Biochemist: The target is the pyruvate/ketoisovalerate oxidoreductase catalytic domain-containing protein from Thermanaeromonas.
Target sequence: MIELRFHGRYGQPVTPWAMAVATKALQQGRYVQVFENFGAFRSGAPMHTTVRISDNFIYTRSSNHTSPDIVVVLDNSLFGVTDVTRGLKPGGIVVAAGLQPEGLQALKDFRFISVPVPPGAGQEERKNALLEALADLGVIKRD
Starting binder, a 64-residue minibinder: SDEDYDEAQRLAKELGYILVYKENENGGPPVYPELQAEPPEEDDDEELLEELERLIKRIRRRRQ

Predicted starting complex, target first:
């Protein structure tokens, strides 16, 4: 079982991007769970969405302790605002677009992947780049 | 019960739906499942979809 946690803010496409990954896994015949987590239900507040993917039936239904294998950060302003690495497994991976990790102490304890995107890239281009990075990590199969 | 969650997962997968559970921050119990709109390209058995919706309603009520 692989667990991902997508970090962003309300008003950003956090759950839609998590669902793009879950949909691909489901179409590939796998079991998926999606958990949308919110503390403050207002625009701009930090939020995250967790995806569990397995070749086998997923018996875990509680999400009160997330321990992801991979964290995907959709809004780089969250670094330094919230602990996006909370519960990340030892040797876990942080994925972000266009972020240089210098000076981010939390990232020194984990693997970090900066997905290159051109300045002004649209949301669809950013989503496709993140999906390719996740496929490279073996989260989903390439068609 | 746990059986309702298990059957909902099986039926949603068979129908090509993804259950999205909404949870409060800091790991409270799941609030309720929701059907999400990424349906399969083919029409599925409407009776199975109705059963899935009944399961979701039962799950929601037990959490409230």
């Amino acid at each position: 079982m692989i667990e991902l946690r997508f970090h962003g803010r309300y008003g950003q496409p956090v759950t839609p991007w998590a669902m793009a990954v879950a949909t691909k896994a489901l179409q590939q015949g796998r079991y998926v769970q999606v958990f949308e987590n919110f503390g403050a239900f207002r625009s701009g507040a930090p939020m995250h969405t967790t995806v569990r993917i397995s070749d086998n039936f997923i018996y875990t239904r509680s999400s009160n302790h997330t321990s992801p294998d991979i964290v995907v950060v959709l809004d780089n302003s969250l670094f330094g605002v919230t602990d996006v690495t909370r519960g990340l497994k030892p040797g876990g991976i942080v994925v972000a677009a266009g972020l240089q990790p210098e000076g981010l102490q939390a990232l020194k304890d984990f693997r970090f992947i900066s997905v290159p995107v051109p300045p002004g890239a649209g949301q669809e281009e950013r989503k496709n780049a993140l999906l390719e990075a996740l496929a490279d990590l073996g989260v989903i199969k390439r068609d | 019960s746990d059986e309702d969650y298990d059957e909902a997962q099986r039926l949603a997968k068979e129908l090509g739906y993804i259950l999205v559970y909404k949870e409060n921050e800091n790991g409270g119990p799941p609030v309720y499942p929701e059907l999400q709109a990424e349906p399969p390209e083919e029409d599925d058995d409407e009776e199975l979809l109705e059963e899935l919706e009944r399961l979701i309603k039962r799950i929601r009520r037990r959490r409230q």
Structural biologist: Everything we discuss is computed, structures and rankings alike: a model's judgement of the interface, not a laboratory measurement, decides how each design ranks.

Biochemist: Take Q9M/E38A first. Gln9, on the binder's first helix, lies against the target's Tyr31 and Phe57 and hydrogen-bonds to the backbone of Ile58. Glu38, in a loop after the second strand, rests on the target's Thr23. How does the design fare?
Structural biologist: It ranks about level with the parent sequence, which stays as it is. Met9 touches Phe57 and Ile58 but gives up the hydrogen bond and Tyr31, and Ala38 has no steady contact. Perhaps Met's greasy contact makes up for the lost polar one.

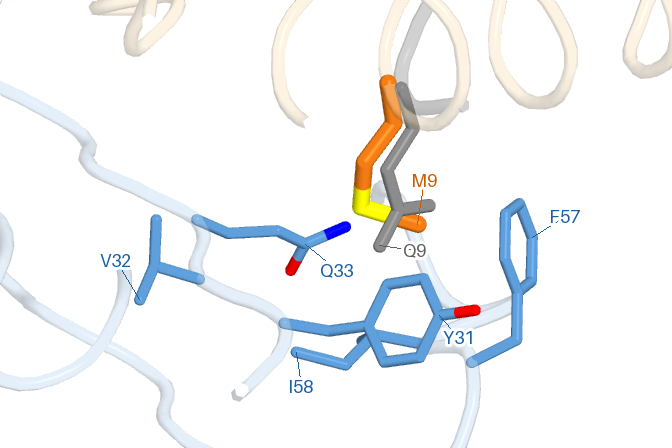
Close-up of Q9M, with the old side chain in gray, the new one in orange and the target's Tyr31, Val32, Gln33, Phe57 and Ile58 in blue. Only one of the repeated predictions is pictured each time, with dashes for its possible hydrogen bonds; the discussion ignores those that don't recur across predictions.

Biochemist: Next, D6Y/Q9R, on the same helix. Asp6 sits against the target's Phe57 and forms a salt bridge with its Arg61; Gln9 has the contacts you just described.
Structural biologist: This design ranks far lower, and the parent sequence is kept. The model no longer places the binder with confidence, so there are no new contacts to read. One plausible reason is charge: the pair removes a negative side chain and adds a positive one near the target's Arg61. The two changes can't be separated.

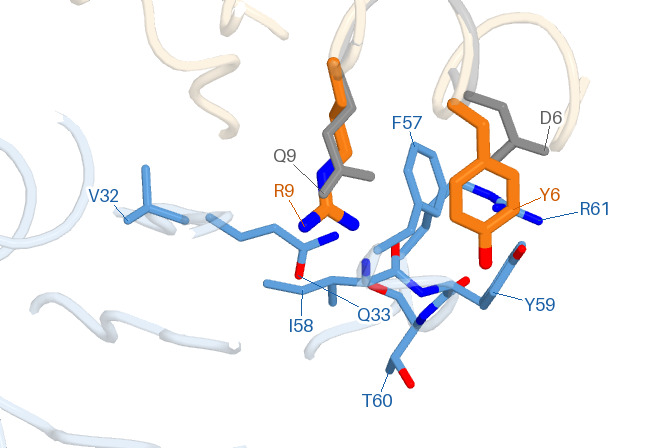
Close-up of D6Y and Q9R laid onto the earlier design's pose, with the target's Val32, Gln33, Phe57, Ile58, Tyr59, Thr60 and Arg61.

Biochemist: What about E38A/P39Y? Glu38 rests on the target's Thr23, while its loop neighbor Pro39 has no steady contact.
Structural biologist: It ranks higher, so both changes enter the parent sequence. Tyr39 now packs on the target's Leu26 and Gln27, and its side chain hydrogen-bonds to the backbone of Leu26. Ala38 makes a hydrogen bond to Gln27 through its own backbone. Tyr probably helps by offering both an aromatic ring and a polar hydroxyl, though E38A arrived with it.

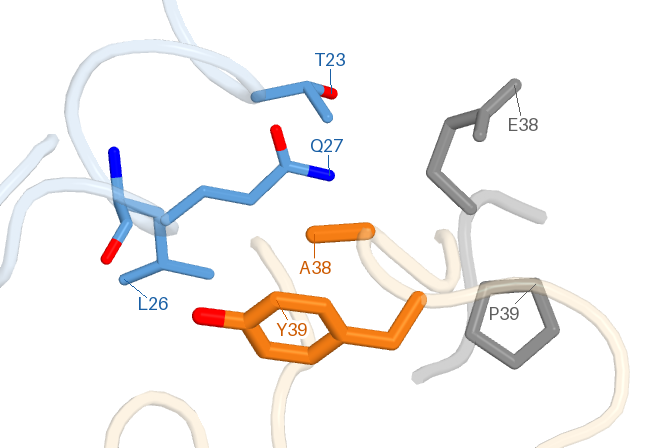
Close-up of E38A and P39Y, with the target's Thr23, Leu26 and Gln27.

Biochemist: Now L19I/V20I, in the binder's first strand. Leu19 only grazes the target's Val34, whereas Val20 packs on Met19 and Val34.
Structural biologist: The new design ranks higher, and both Ile residues are carried forward. Oddly, the list of contacts is unchanged at each position. Ile is slightly larger than Val, so position 20 may cover its greasy neighbors better. For position 19, the contacts offer no explanation.

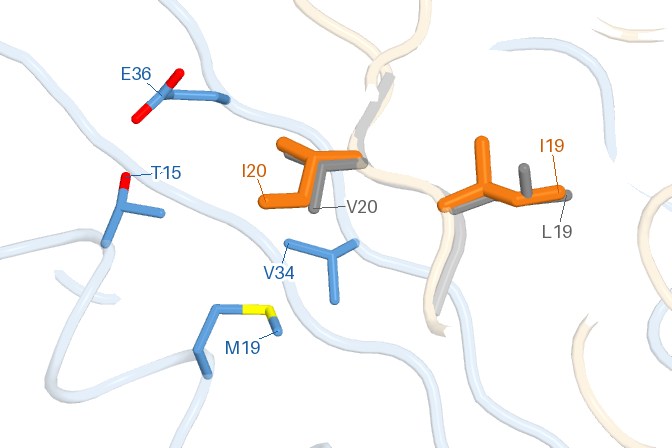
Close-up of L19I and V20I, with the target's Thr15, Met19, Val34 and Glu36.

Biochemist: Then N24Y/I56V. Asn24, in the loop after the first strand, just brushes the target's Phe38. Ile56, on the second helix, touches nothing on the target.
Structural biologist: There is no real change in rank, so the parent sequence stands. Tyr24 does pack on the target's Phe38 and Phe41, and Val56 remains out of contact. Elsewhere, Glu23 loses its packing on Phe35, and Ala38 trades its contact with Thr23 for a backbone hydrogen bond to Gln27. The aromatic gain may simply be offset by those shifts.

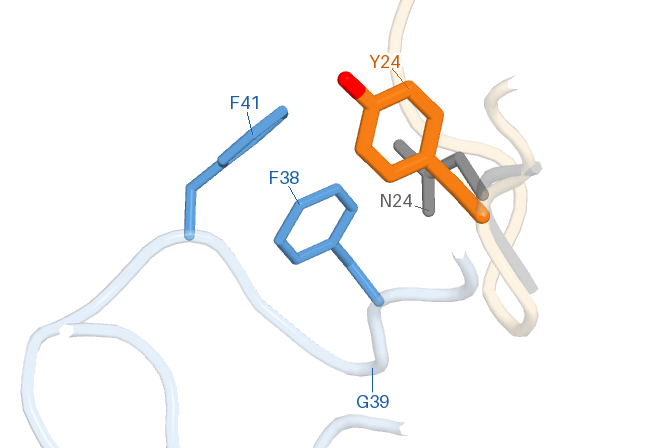
Close-up of N24Y, with the target's Phe38, Gly39 and Phe41.

Biochemist: R10M/Y21D joins a helix change to a strand change. Arg10 packs on the target's Phe57. Tyr21 packs on Phe35, and its backbone pairs with Val34 and Glu36.
Structural biologist: That one ranks far lower and is dropped. The model finds no placement it trusts, so the new contacts are unknown. Asp is small and charged, which probably suits Phe35 much less than an aromatic ring does, but this design alone can't say which change does the harm.

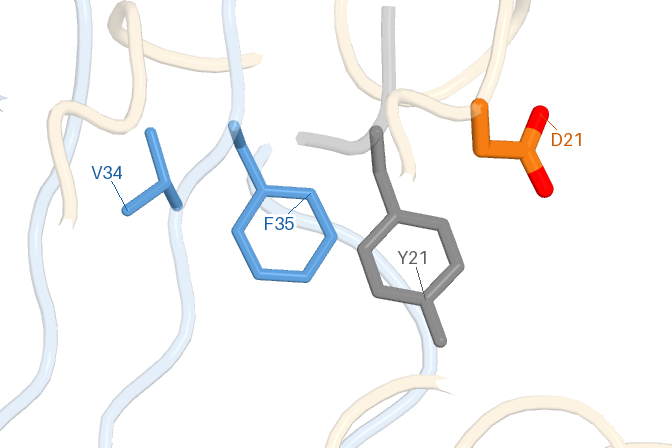
Close-up of Y21D laid onto the earlier design's pose, with the target's Val34 and Phe35.

Biochemist: How about N26T/P29F, both in the loop between the binder's strands? Asn26 barely reaches the target's Gly39, and Pro29 reaches nothing.
Structural biologist: It ranks about the same, and the parent sequence is unchanged. Neither Thr26 nor Phe29 makes a steady contact with the target. With so little at stake there, a flat result is unsurprising.

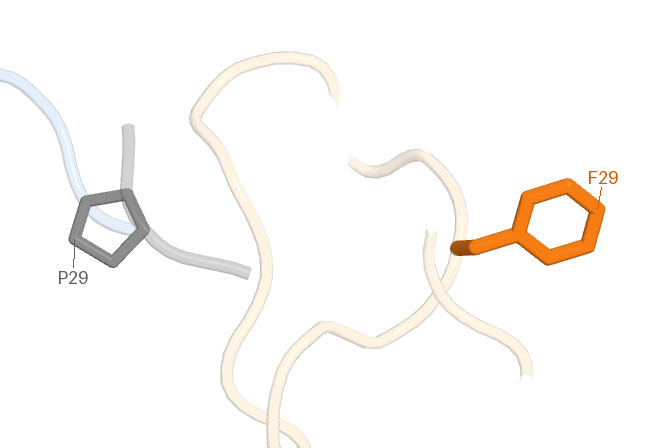
Close-up of P29F, with the old binder laid onto the new pose and no target residue close enough to be drawn.

Biochemist: Consider D6P/A38N. In the current parent sequence, Asp6 packs on the target's Phe57 and Ala38 on its Thr23.
Structural biologist: The design ranks lower, so neither change is kept. Yet Pro6 still packs on Phe57, and Asn38 gains contacts: a hydrogen bond to Thr23 and packing on Thr23 and Leu26. The contacts don't explain the drop. Proline generally fits poorly within a helix, which may be the cost here.

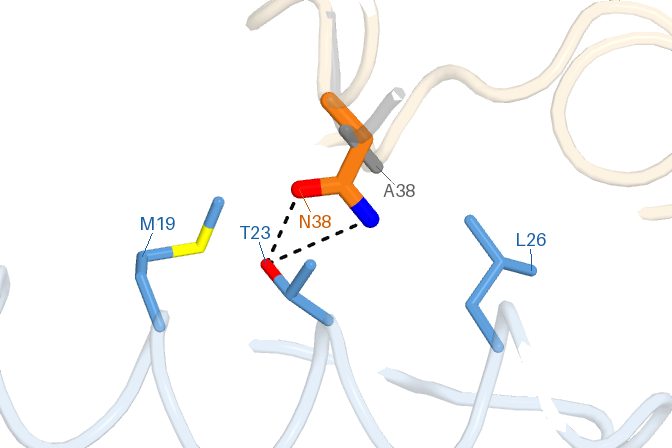
Close-up of A38N, with the target's Met19, Thr23 and Leu26.

Biochemist: R10M returns in R10M/I18L. Arg10 packs on Phe57. Ile18, in the first strand, nestles among the target's Met19, Ala22, Thr23, Leu26, Val32 and Val34.
Structural biologist: This time the rank hardly moves, and the parent sequence stays. Met10 packs on Tyr31 as well as Phe57, while Leu18 keeps only Met19 and Ala22. A gain on the helix may be balancing a loss on the strand. Since R10M is tolerated here, Y21D looks the likelier culprit in the earlier design that carried both.

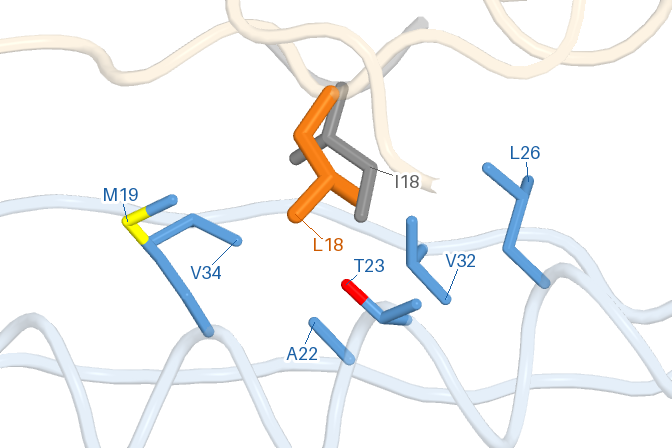
Close-up of I18L, with the target's Met19, Ala22, Thr23, Leu26, Val32 and Val34.

Biochemist: Y17L/I19T changes two strand residues with slim contacts: Tyr17 grazes the target's Leu26, and Ile19 grazes Val34.
Structural biologist: Even so, the design ranks far lower, and the parent sequence is retained. Leu17 and Thr19 graze the same two target residues as before, so the contacts don't account for the fall. These side chains may matter more to the binder's own fold, but that is a guess.

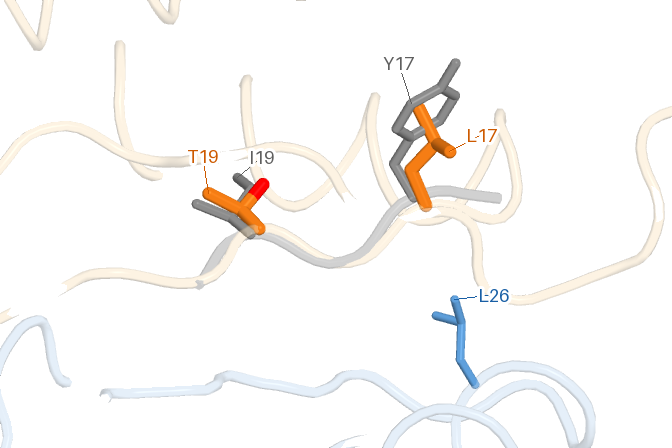
Close-up of Y17L and I19T, with the target's Leu26.

Biochemist: What does E23L/Q36V do? Glu23, late in the first strand, packs on the target's Phe35 and Asn37 and pairs through its backbone with Glu36 and Phe38. Gln36, in the second strand, packs on Met19.
Structural biologist: It ranks on a par with the parent sequence, which is kept. Leu23 holds the backbone pairing but packs only on Asn37. Val36 still covers Met19, and Ala38 loses Thr23. A greasy Leu probably gains little beside the polar Asn37.

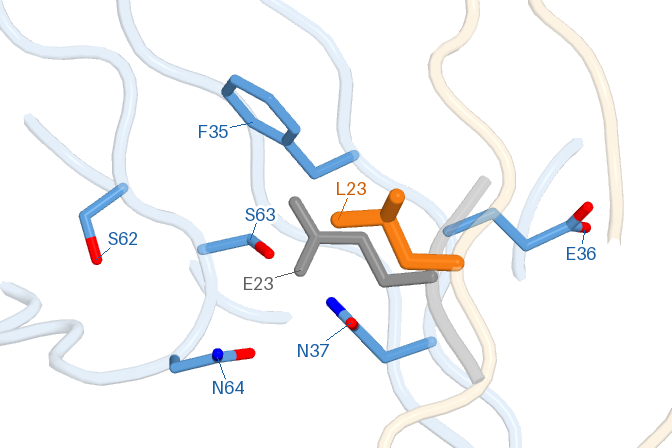
Close-up of E23L, with the target's Phe35, Glu36, Asn37, Ser62, Ser63 and Asn64.

Biochemist: Position 23 comes up again in E23Y/V31P. Glu23 has the contacts just given; Val31, in the loop before the second strand, has none that are steady.
Structural biologist: Here the design ranks higher, and both changes join the parent sequence. Tyr23 packs on the target's Phe35, Glu36, Asn37 and Ser63, keeps the backbone pairing, and adds a side-chain hydrogen bond to the backbone of Ser63. Pro31 now packs on Phe35. Nearby, Asp2 gains a salt bridge with Arg61, and Glu25 shifts its hydrogen bonds from Phe38 to Asn37. A ring with a hydroxyl seems to suit this mixed greasy and polar patch, though Pro31 may share the credit.

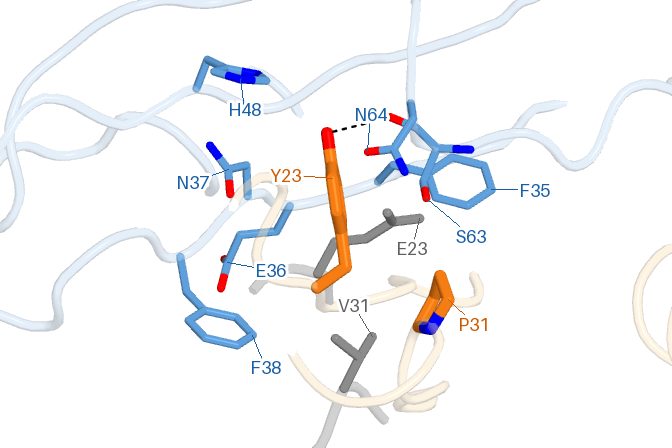
Close-up of E23Y and V31P, with the target's Phe35, Glu36, Asn37, Phe38, His48, Ser63 and Asn64.

Biochemist: Suppose Glu goes back in, as Y23E/E50R. Tyr23 has the contacts you just listed, and Glu50, on the second helix, has none.
Structural biologist: The design ranks lower, so Tyr23 and Glu50 stay. Glu23 hydrogen-bonds to the target's Ser62 and Ser63 and packs on Asn37, but no longer on Phe35. Asp2 also loses Arg61, and Asn24 loses Phe38. Arg50 touches nothing. The likeliest reason is that Glu has no aromatic ring to offer.

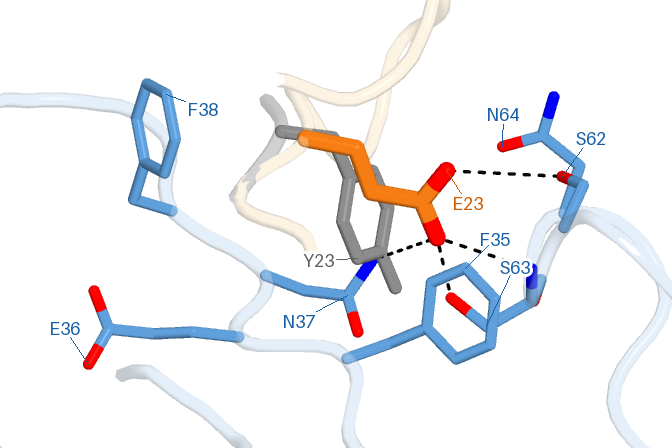
Close-up of Y23E, with the target's Phe35, Glu36, Asn37, Phe38, Ser62, Ser63 and Asn64.

Biochemist: And Y23E/A37P? Tyr23 is as before, and Ala37, in the second strand, makes no steady contact.
Structural biologist: This also ranks lower, and the parent sequence holds. Glu23 now keeps Phe35 and Ser63 and hydrogen-bonds to Ser63, but gives up its packing on Glu36 and Asn37. Asp2 loses its salt bridge with Arg61. Pro37 touches nothing on the target. The missing ring again fits the result, although proline's effect on the strand can't be ruled out.

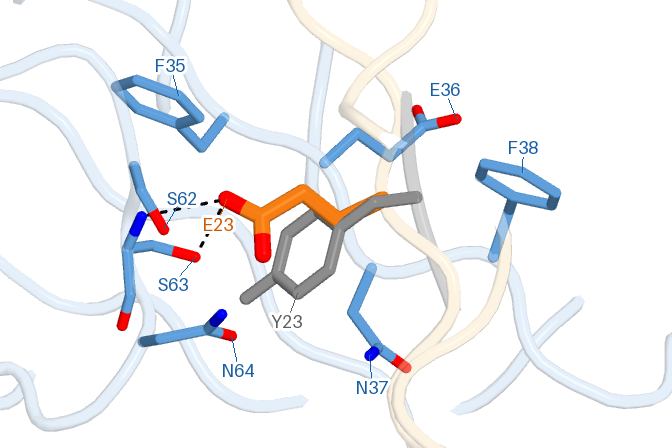
Close-up of Y23E in the design that also carries A37P, with the target's Phe35, Glu36, Asn37, Phe38, Ser62, Ser63 and Asn64.

Biochemist: Y23E/E25P alters two contact residues. Besides Tyr23, it replaces Glu25, which hydrogen-bonds to the target's Asn37 and His48 and forms a salt bridge with Arg86.
Structural biologist: It ranks lower too, and is set aside. Pro25 packs on Phe38 and Gly39 but cannot replace the charge facing Arg86. Glu23 packs on Asn37 and Ser63, without Phe35, and loses its backbone pairing with Phe38. Both changes plausibly cost something, but their shares are unknown.

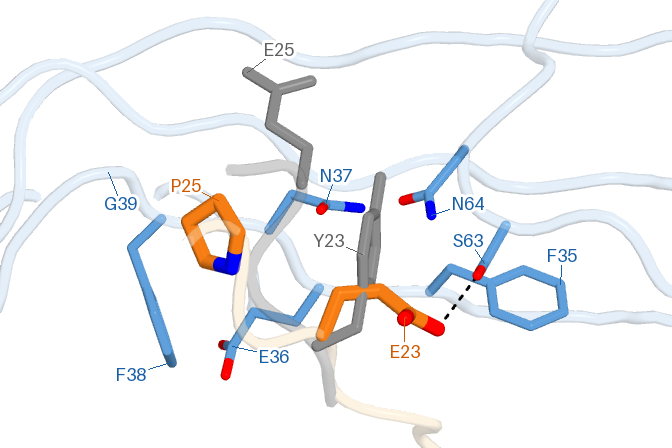
Close-up of Y23E and E25P, with the target's Phe35, Glu36, Asn37, Phe38, Gly39, Ser63 and Asn64.

Biochemist: Now I19M/K22N, back in the first strand. Ile19 grazes the target's Val34, and Lys22 packs on Glu36 and Phe38.
Structural biologist: It ranks far lower, so the parent sequence is unchanged. The binder's Met19 pairs through its backbone with Val34, but Asn22 keeps only Phe38. Asn24 and Pro31 also lose their contacts with Phe38 and Phe35. Lys's positive charge probably suits Glu36 better than neutral Asn does, yet the blame can't be divided.

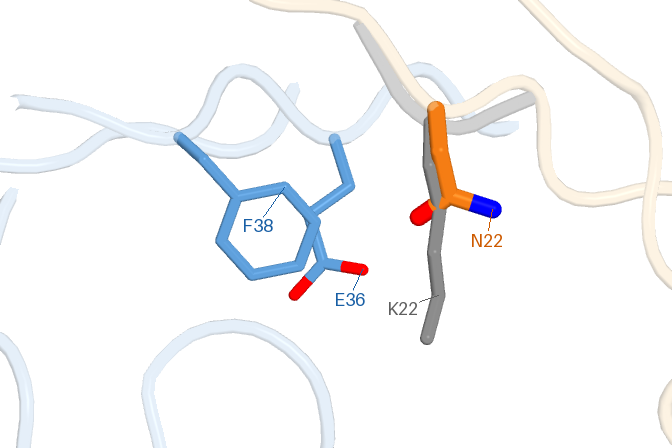
Close-up of K22N, with the target's Glu36 and Phe38.

Biochemist: Which sequence comes out best overall?
Structural biologist: The current parent sequence, which carries L19I, V20I, E23Y, V31P, E38A and P39Y. It ranks far higher than the starting binder, and its predicted interface is confident.
Best design: SDEDYDEAQRLAKELGYIIIYKYNENGGPPPYPELQAAYPEEDDDEELLEELERLIKRIRRRRQ

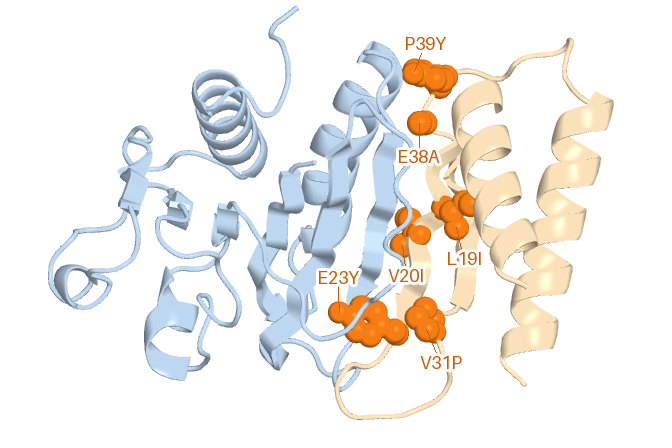
The whole final complex, with the target in pale blue, the binder in pale orange and the side chains that differ from the start as orange spheres.

Biochemist: So what does this target want from a binder?
Structural biologist: The predictions favor a first strand that pairs with the target's Val34, Glu36 and Phe38. Ile18 and Ile20 supply greasy side chains over Met19 and Val34; Leu at 18 is tolerated, at least alongside R10M. Tyr21 covers Phe35, and Asp there is probably harmful. At 23, Tyr looks better than Glu, and Leu brought no gain over Glu.
Biochemist: And around that strand?
Structural biologist: Tyr39 suits the edge at Leu26 and Gln27, and the negative Glu25 suits Arg86 and His48. On the helix, Asp2 and Asp6 put negative charge near Arg61, while positions 9 and 10 accept Met in at least one pairing. I would avoid proline or Tyr at 6, and added positive charge at 9, though those changes came with partners. Keep Ile19 as well: both designs that replace it rank far lower, for reasons the contacts don't show.